A tryptophan set between two cysteines marks this binding site, which belongs to a DSBA-like thioredoxin domain-containing protein from Pseudomonadota. We start with a 63-residue minibinder against it. All structures and binding outcomes here are computed, not measured.

Target sequence: MAAQKILYLFDPLCGWCYSVSDGISKLAQTADVKFVPTGLFCRDKIMSPDWAEHAWENDRRIAKLTGLPFSENYRQNILQQPTNFNSFALVQALTAVQTTEPAREPEALRAFQKARYEEGLDTAKLDVLADVLRQIGCQQAVGILKDRATEQLAKQRIADGANLAQQFGVSGVPFVVEETGQGWRQIRTESLW

Starting binder: KVDYSNEDEVMKAFKERIKEVAKELGISEDEVYVKLYNKGTDPPEAVLQKYKTVEELKAFIQQ

Predicted complex (target, then binder):
């Protein structure tokens, strides 16, 4: 019997995408979940006090709803520093995993989110992401991480994801849909907490 | 009236809009934030531009 098809439109720096991470991992155990990065945060934005406050307020809301951690290291090292809020490196790293061990992409995303939110590491940097991939044993992905071909595939994934978001009439993430006999039906975010 | 390139003005207007919607719905501001982001995350300036009135934002989050 064919596995249930699910499309997960996301951005790996989106805190509300972190909020559904356990639910997505659970779905991926029994369904064919396609990870669709849409590029929502794939532009350079230097962390500012106003953006940091906005992000932290939402992080506290997420913590209340899910019990997911947002460490003091994350607040001090990422939000309270002039770090670059650009998710492209994360998409590139996820693309390296998808290319070499596609079944591990959900695990890799969760490990990158742990590195950011629990450990306070700057996951906008490819070297940081390479270290995380080594720690979880994704050595093949590390081997192609900095390849121009991997970068180009990441750009193509984002372009395709943005186009798919437009077809659904959405611009925000997370956005999760399951295939039915009559088209796509949204899985609401709160059902994944 | 809001300068969408001015982050401080955007954040102030956004927070005020959330308060207005919360008051009209009789729910907490946190509940409004959760309902809003349950539909996907747009930056505050995009939310203000898409939903220019309290009624438009209220209608969106009640779907």
């Amino acid at each position: 019997m064919a596995a249930q098809k699910i499309l997960y439109l996301f951005d790996p720096l989106c805190g509300w995408c972190y909020s559904v991470s356990d639910g997505i991992s659970k779905l991926a155990q029994t369904a064919d979940v396609k990870f669709v990065p849409t590029g929502l945060f794939c532009r350079d934005k230097i962390m500012s006090p106003d953006w940091a406050e906005h992000a932290w307020e939402n992080d506290r809301r997420i913590a209340k709803l899910t019990g997911l951690p947002f460490s003091e290291n994350y607040r001090q090292n990422i939000l309270q520093q002039p770090t670059n809020f650009n998710s492209f490196a994360l998409v590139q790293a996820l693309t390296a995993v998808q290319t070499t061990e596609p079944a591990r992409e959900p695990e890799a995303l969760r490990a990158f989110q742990k590195a950011r939110y629990e450990e306070g590491l700057d996951t906008a940097k490819l070297d940081v992401l390479a270290d995380v991939l080594r720690q979880i044993g994704c050595q093949q992905a590390v081997g192609i991480l900095k390849d121009r071909a991997t970068e180009q595939l990441a750009k193509q994934r984002i372009a395709d994801g943005a186009n798919l978001a437009q077809q659904f009439g959405v611009s925000g993430v997370p956005f999760v849909v399951e295939e039915t006999g009559q088209g796509w039906r949204q899985i609401r975010t709160e059902s994944l907490w | 009236k809001v300068d969408y390139s001015n982050e401080d003005e955007v954040m102030k207007a956004f927070k005020e809009r959330i308060k207005e919607v919360a008051k009209e719905l009789g729910i907490s501001e946190d509940e409004v934030y959760v309902k809003l982001y349950n539909k996907g995350t747009d930056p505050p300036e995009a939310v203000l531009q898409k939903y220019k009135t309290v009624e438009e934002l209220k209608a969106f989050i009640q779907q």

In the starting model, binder helix 1 runs past target Asp50 and His54, while helix 2 reaches target Trp16, Arg61 and Trp193. The loop that follows lies against target Val173 and leads into helix 3. Each candidate is made from the running best, initially this design, and every substitution is in the binder.

The first candidate, K15W with N38H, computes as strongly negative for binding against the running best. Lys15 on helix 1 gives up a salt bridge to target Glu53, and Asn38 on helix 2 gives up the amide that hydrogen-bonds to target Glu190. The variant cannot be placed reliably, so we cannot see what the new rings do or tell which costs more.

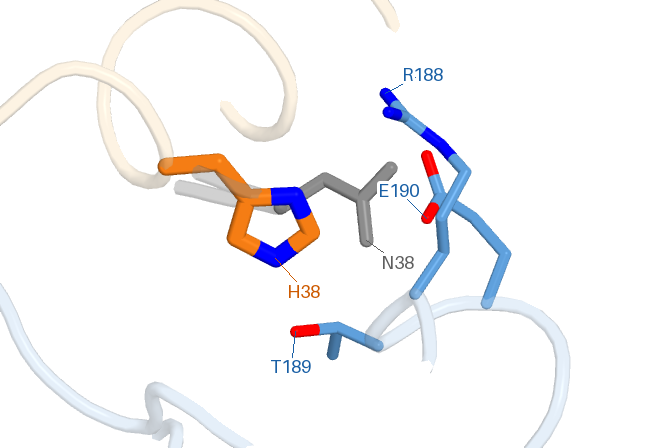
N38H beside target Arg188, Thr189 and Glu190, with the old side chain gray, the new one orange and target residues blue. Here and below, any dashes link polar atoms that lie close in one sampled model; the text counts only contacts that most of the models share.

Carrying K15L and T41S, the modelled complex appears less stable than the running best. Leucine cannot pair with target Glu53. In the binder's loop, Thr41 rests against target Cys14 and hydrogen-bonds to the backbone of target Val173; serine keeps the hydroxyl but lacks the methyl. Either loss could matter, and there is no dependable structure to consult.

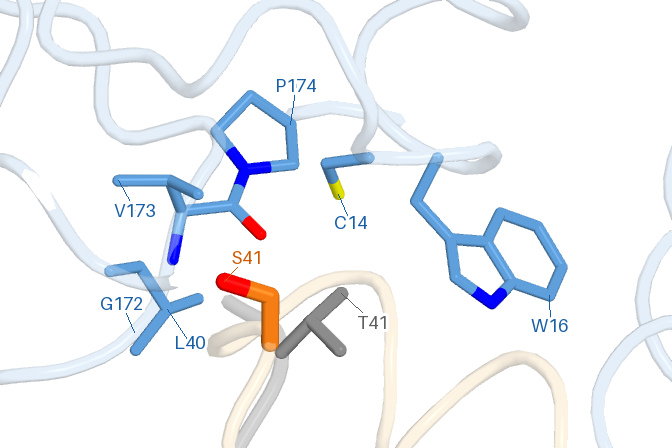
T41S, overlaid on the earlier pose, with target Cys14, Trp16 and Val173.

When it comes to D30Q with Y33A, predicted binding gets far worse. Both original helix 2 residues engage target Arg61, Asp30 through a salt bridge and Tyr33 by laying its ring alongside. Glutamine has no charge and alanine no ring, so that arginine probably loses both partners at once. The binder's placement becomes uncertain.

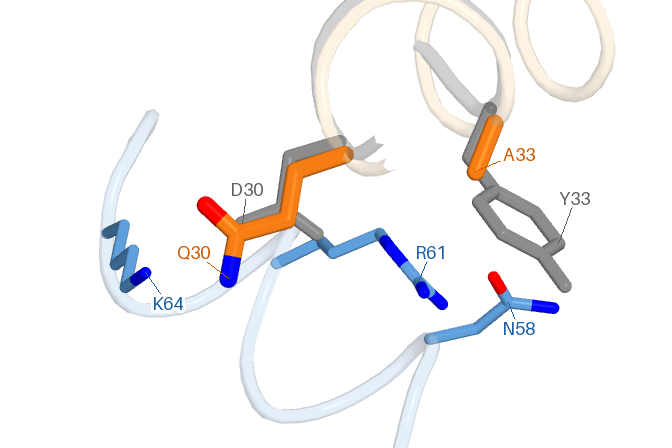
D30Q and Y33A, overlaid on the earlier pose, with target Asn58, Arg61 and Lys64.

Our calculations indicate that D8R with G40I is roughly neutral toward complex formation. Asp8 on helix 1 sits near the like charge of target Asp50, and arginine turns that encounter into a salt bridge. Loop residue Gly40 only grazes target Gly172 to Pro174, and isoleucine finds no lasting contact. Meanwhile, binder Thr41 loses its backbone-to-backbone bond with target Val173, and binder Tyr37 leaves target Asn58. Gains and losses may cancel, and neither substitution is kept.

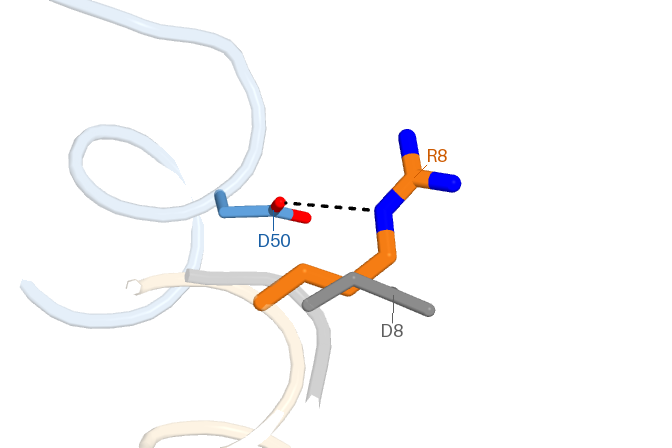
D8R beside target Asp50.

Computed against the running best, Y37H with G40M is negative for binding. Tyr37 on helix 2 lies against target Trp16 and Asn58 and hydrogen-bonds to target His54. Histidine has a shorter reach, while methionine adds bulk to a loop position that had no side chain. Without a trustworthy arrangement of the complex, either remains a suspect.

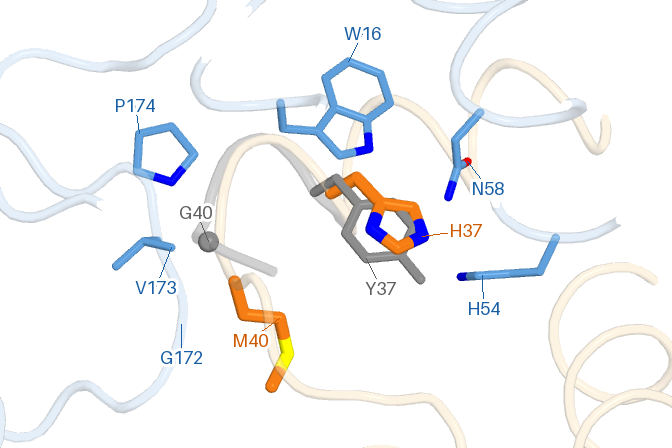
Y37H and G40M, overlaid on the earlier pose, with target Trp16, His54, Asn58 and Val173.

With N38H and P44I, the predicted complex looks less stable than the running best. Asn38 again surrenders the amide facing target Glu190. Pro44, at the start of helix 3, sits against target Trp51 and His54, and isoleucine changes both its shape and its backbone restraint. No clear binding mode emerges to separate these effects.

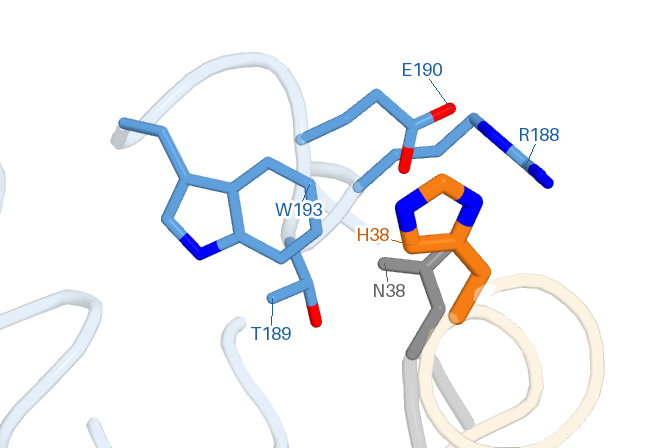
N38H among target Arg188, Thr189, Glu190 and Trp193.

As for D30A, predicted binding gets far worse. This substitution comes alone, removing the helix 2 carboxylate that pairs with target Arg61, and the binder no longer settles convincingly on the target. Alanine is comfortable in helices, so a damaged helix is an unlikely explanation. I infer that the salt bridge is an important anchor.

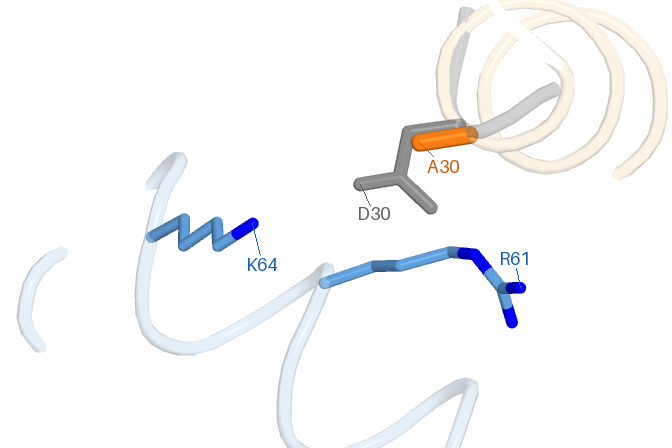
D30A, overlaid on the earlier pose, with target Arg61 and Lys64.

The calculations find M11F about neutral toward complex formation. Met11 on helix 1 lies against target Asp50 and His54, and phenylalanine keeps those neighbours while also reaching target Trp51. The position seems to accept either a flexible or an aromatic hydrophobic side chain, but the added contact brings no evident benefit. Methionine stays.

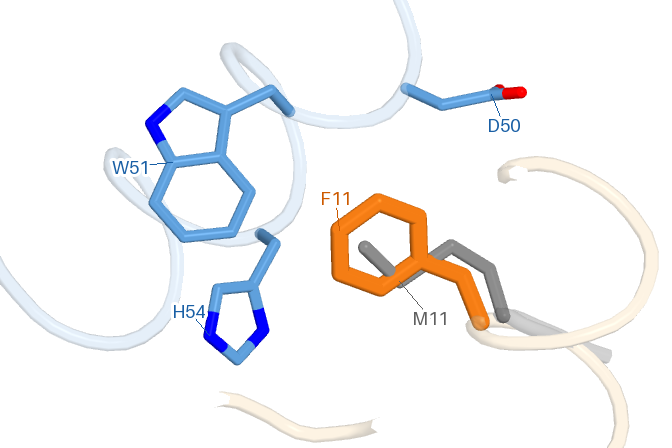
M11F beside target Asp50, Trp51 and His54.

The computed outcome for F14S with G40Q is strongly negative for binding. Phe14 on helix 1 contacts target His54, and a small, polar serine cannot replace that aromatic surface. Glutamine may also crowd or stiffen the binder's loop near target Val173. The model leaves the new contacts unresolved, so both explanations are tentative.

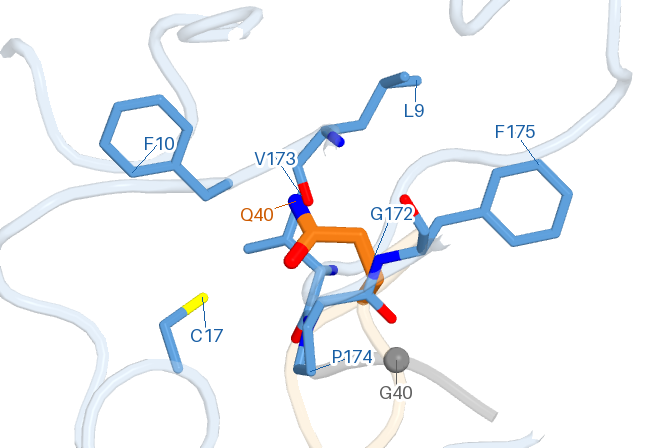
G40Q, overlaid on the earlier pose, with target Gly172, Val173, Pro174 and Phe175.

Carrying K15L and K50R, the modelled complex appears far less stable than the running best. Leucine again removes the charge facing target Glu53. Lys50 on helix 3 hydrogen-bonds to target Ser171, and arginine keeps its charge but changes the geometry of the donor. Even that conservative exchange may carry a cost, though the paired substitutions and uncertain placement prevent us from assigning it.

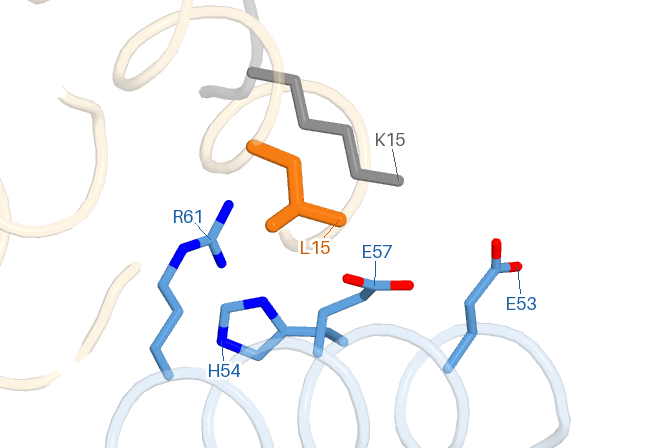
K15L near target Glu53, His54, Glu57 and Arg61.

Turning to E7R, predicted binding gets worse. Glu7 on helix 1 forms a salt bridge with target Lys45 and a hydrogen bond with target Ser48, although it also lies close to the acidic target Asp50. Arginine might suit that aspartate, but it would face the lysine with a like charge. No reliable complex results, suggesting that the glutamate's favorable contacts outweigh its repulsion.

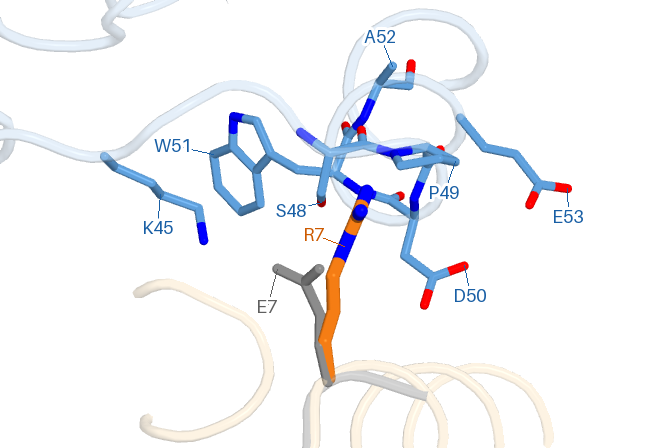
E7R, overlaid on the earlier pose, with target Lys45, Ser48 and Asp50.

Our calculations indicate that K15M with D30Y strongly disfavors complex formation. Neutral side chains replace the partners of target Glu53 and Arg61, taking charge pairing away from helices 1 and 2 together, and the binder's position is poorly defined. Given the result for D30A, losing the aspartate could be enough to account for this.

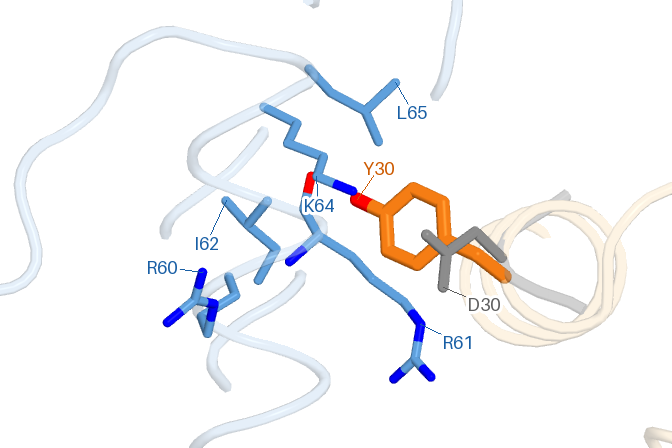
D30Y, overlaid on the earlier pose, with target Arg61, Lys64 and Leu65.

Against the running best, Y33R with K50R computes as strongly negative for binding. A positive charge replaces the helix 2 ring beside target Arg61, which makes repulsion plausible. But the helix 3 donor to target Ser171 changes too, and K50R has already appeared in a much poorer candidate. The new contacts are too uncertain to divide the blame.

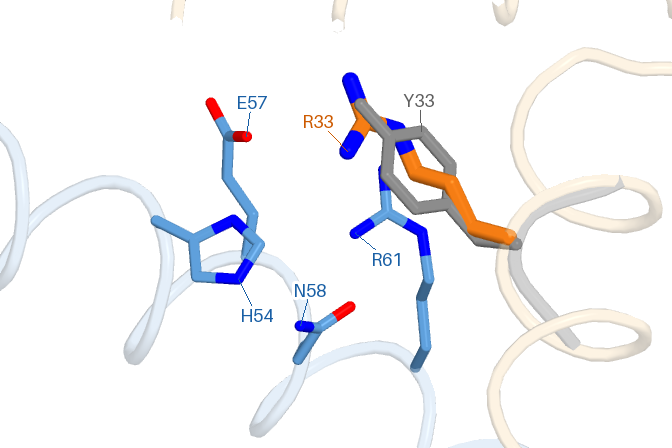
Y33R, overlaid on the earlier pose, with target His54, Glu57, Asn58 and Arg61.

With D30Q and G40H, the predicted complex appears much less stable than the running best. Glutamine can hydrogen-bond but cannot reproduce the salt bridge to target Arg61, and histidine puts a ring where Gly40 skims the target. No convincing fit is found. The result agrees with a need for negative charge at binder position 30, though the loop may contribute.

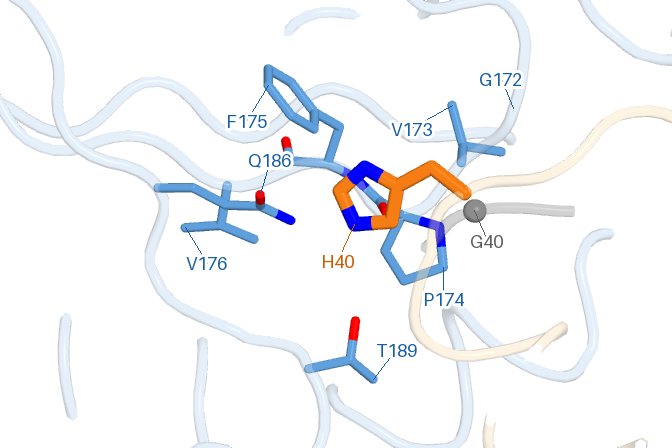
G40H, overlaid on the earlier pose, with target Val173, Pro174, Phe175 and Gln186.

When it comes to Y37V with D42N, predicted binding gets better. Val37 on helix 2 stays against target Trp16, gives up target His54 and Asn58, and meets target Thr189. In the loop, Asn42 hydrogen-bonds to the backbone of target Val173, whereas Asp42 bonded to target Ser171.

The binder also shifts. Its Lys15 trades target Glu53 for His54, its Asp30 settles against target Arg61, and its Glu7 loses the bond to target Ser48. A smaller side chain and a neutral loop residue may allow better seating, but neither can be credited alone. Both are carried forward in the new running best.

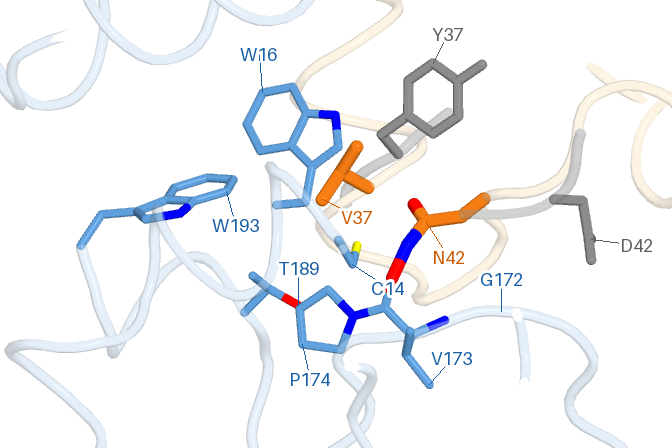
Y37V and D42N with target Trp16, Val173, Thr189 and Trp193.

The calculations indicate that D8G strongly favors complex formation over this new running best. Glycine removes the helix 1 carboxylate near target Asp50, and the binder's backbone now hydrogen-bonds to that residue. The binder moves again: Glu7 regains target Ser48 and comes close to target Asp50, while Asn42 releases target Val173.

Relief of repulsion probably helps, but D8R also removed the acid without a net gain. Glycine may allow a closer approach, although the arginine came with G40I in a different background, so the comparison is imperfect. D8G joins the running best.

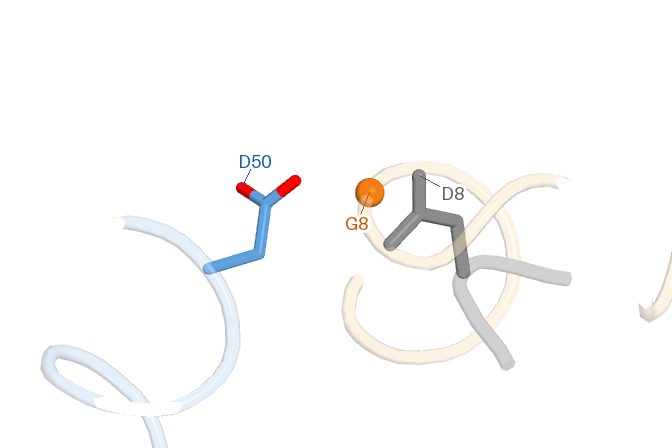
D8G beside target Asp50.

Computed against the running best, V34I with P43N is strongly negative for binding. Val34 on helix 2 fits against target Leu65, Glu190 and Trp193; isoleucine keeps the hydrophobic neighbours but loses the glutamate. Loop residue Pro43 rests on target Phe41 and Trp51, whereas asparagine makes no persistent contact. Binder Tyr33 gains contacts with target Trp16 and Asn58, but binder Val37 and Thr41 lose some packing. Removing proline from the aromatic patch is a plausible cause, though it is not isolated, and neither substitution is kept.

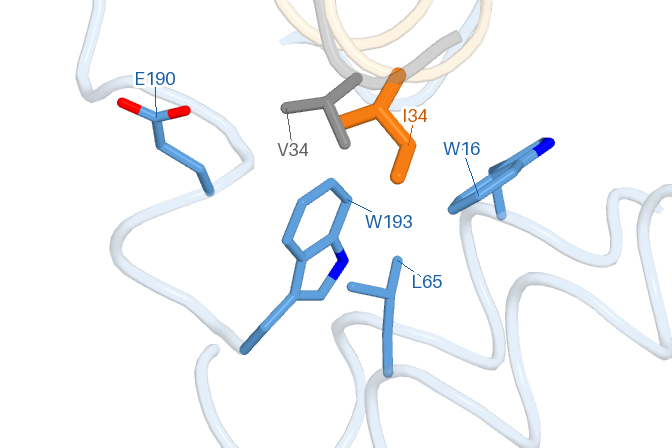
V34I among target Trp16, Leu65, Glu190 and Trp193.

The best design overall carries D8G, Y37V and D42N. It is predicted to bind far better than the start, and its interface is modelled with confidence.

Final binder: KVDYSNEGEVMKAFKERIKEVAKELGISEDEVYVKLVNKGTNPPEAVLQKYKTVEELKAFIQQ

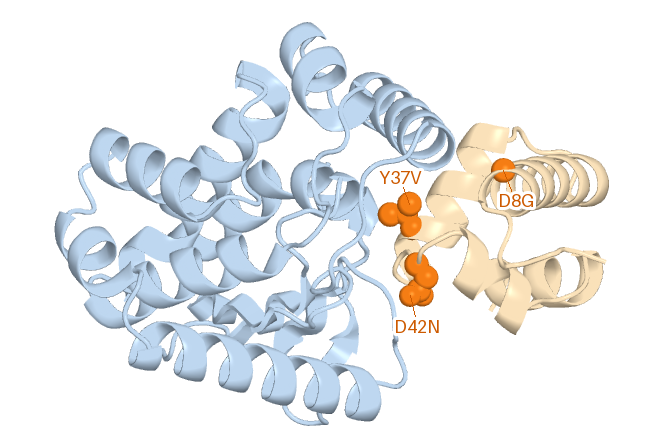
The whole final complex, with the target pale blue, the binder pale orange and side chains that differ from the start as orange spheres.

For this target, the predictions favor acidic binder residues facing its basic ones. The clearest case is Asp30, which ends up paired with target Arg61 and Lys64, followed by Glu7 opposite target Lys45 and Ser48. At binder position 8 they favor glycine, whose backbone can meet target Asp50. Single substitutions support each of these preferences, and also suggest that position 11 takes methionine or phenylalanine about equally well.

The rest depends on paired substitutions and the final model. That model places compact hydrophobic side chains, Val34 and Val37, over the surface formed by target Trp16, Leu65 and Trp193, the ring of Tyr33 against target Arg61, and Pro43 and Pro44 along target Phe41, Trp51 and His54. Neutral polar residues supply hydrogen bonds: Asn38 to target Thr189 and Glu190, Thr41 to target Val173, and Asn42 to target Ser171. Binder Lys15 pairs with target Glu57.

The predictions argue most directly against neutralizing Asp30, reversing the charge of Glu7 or keeping an aspartate at position 8. More tentatively, they discourage adding bulk at Gly40 or replacing Lys15, Tyr33, Asn38 or either proline, since no candidate carrying those changes improves computed binding.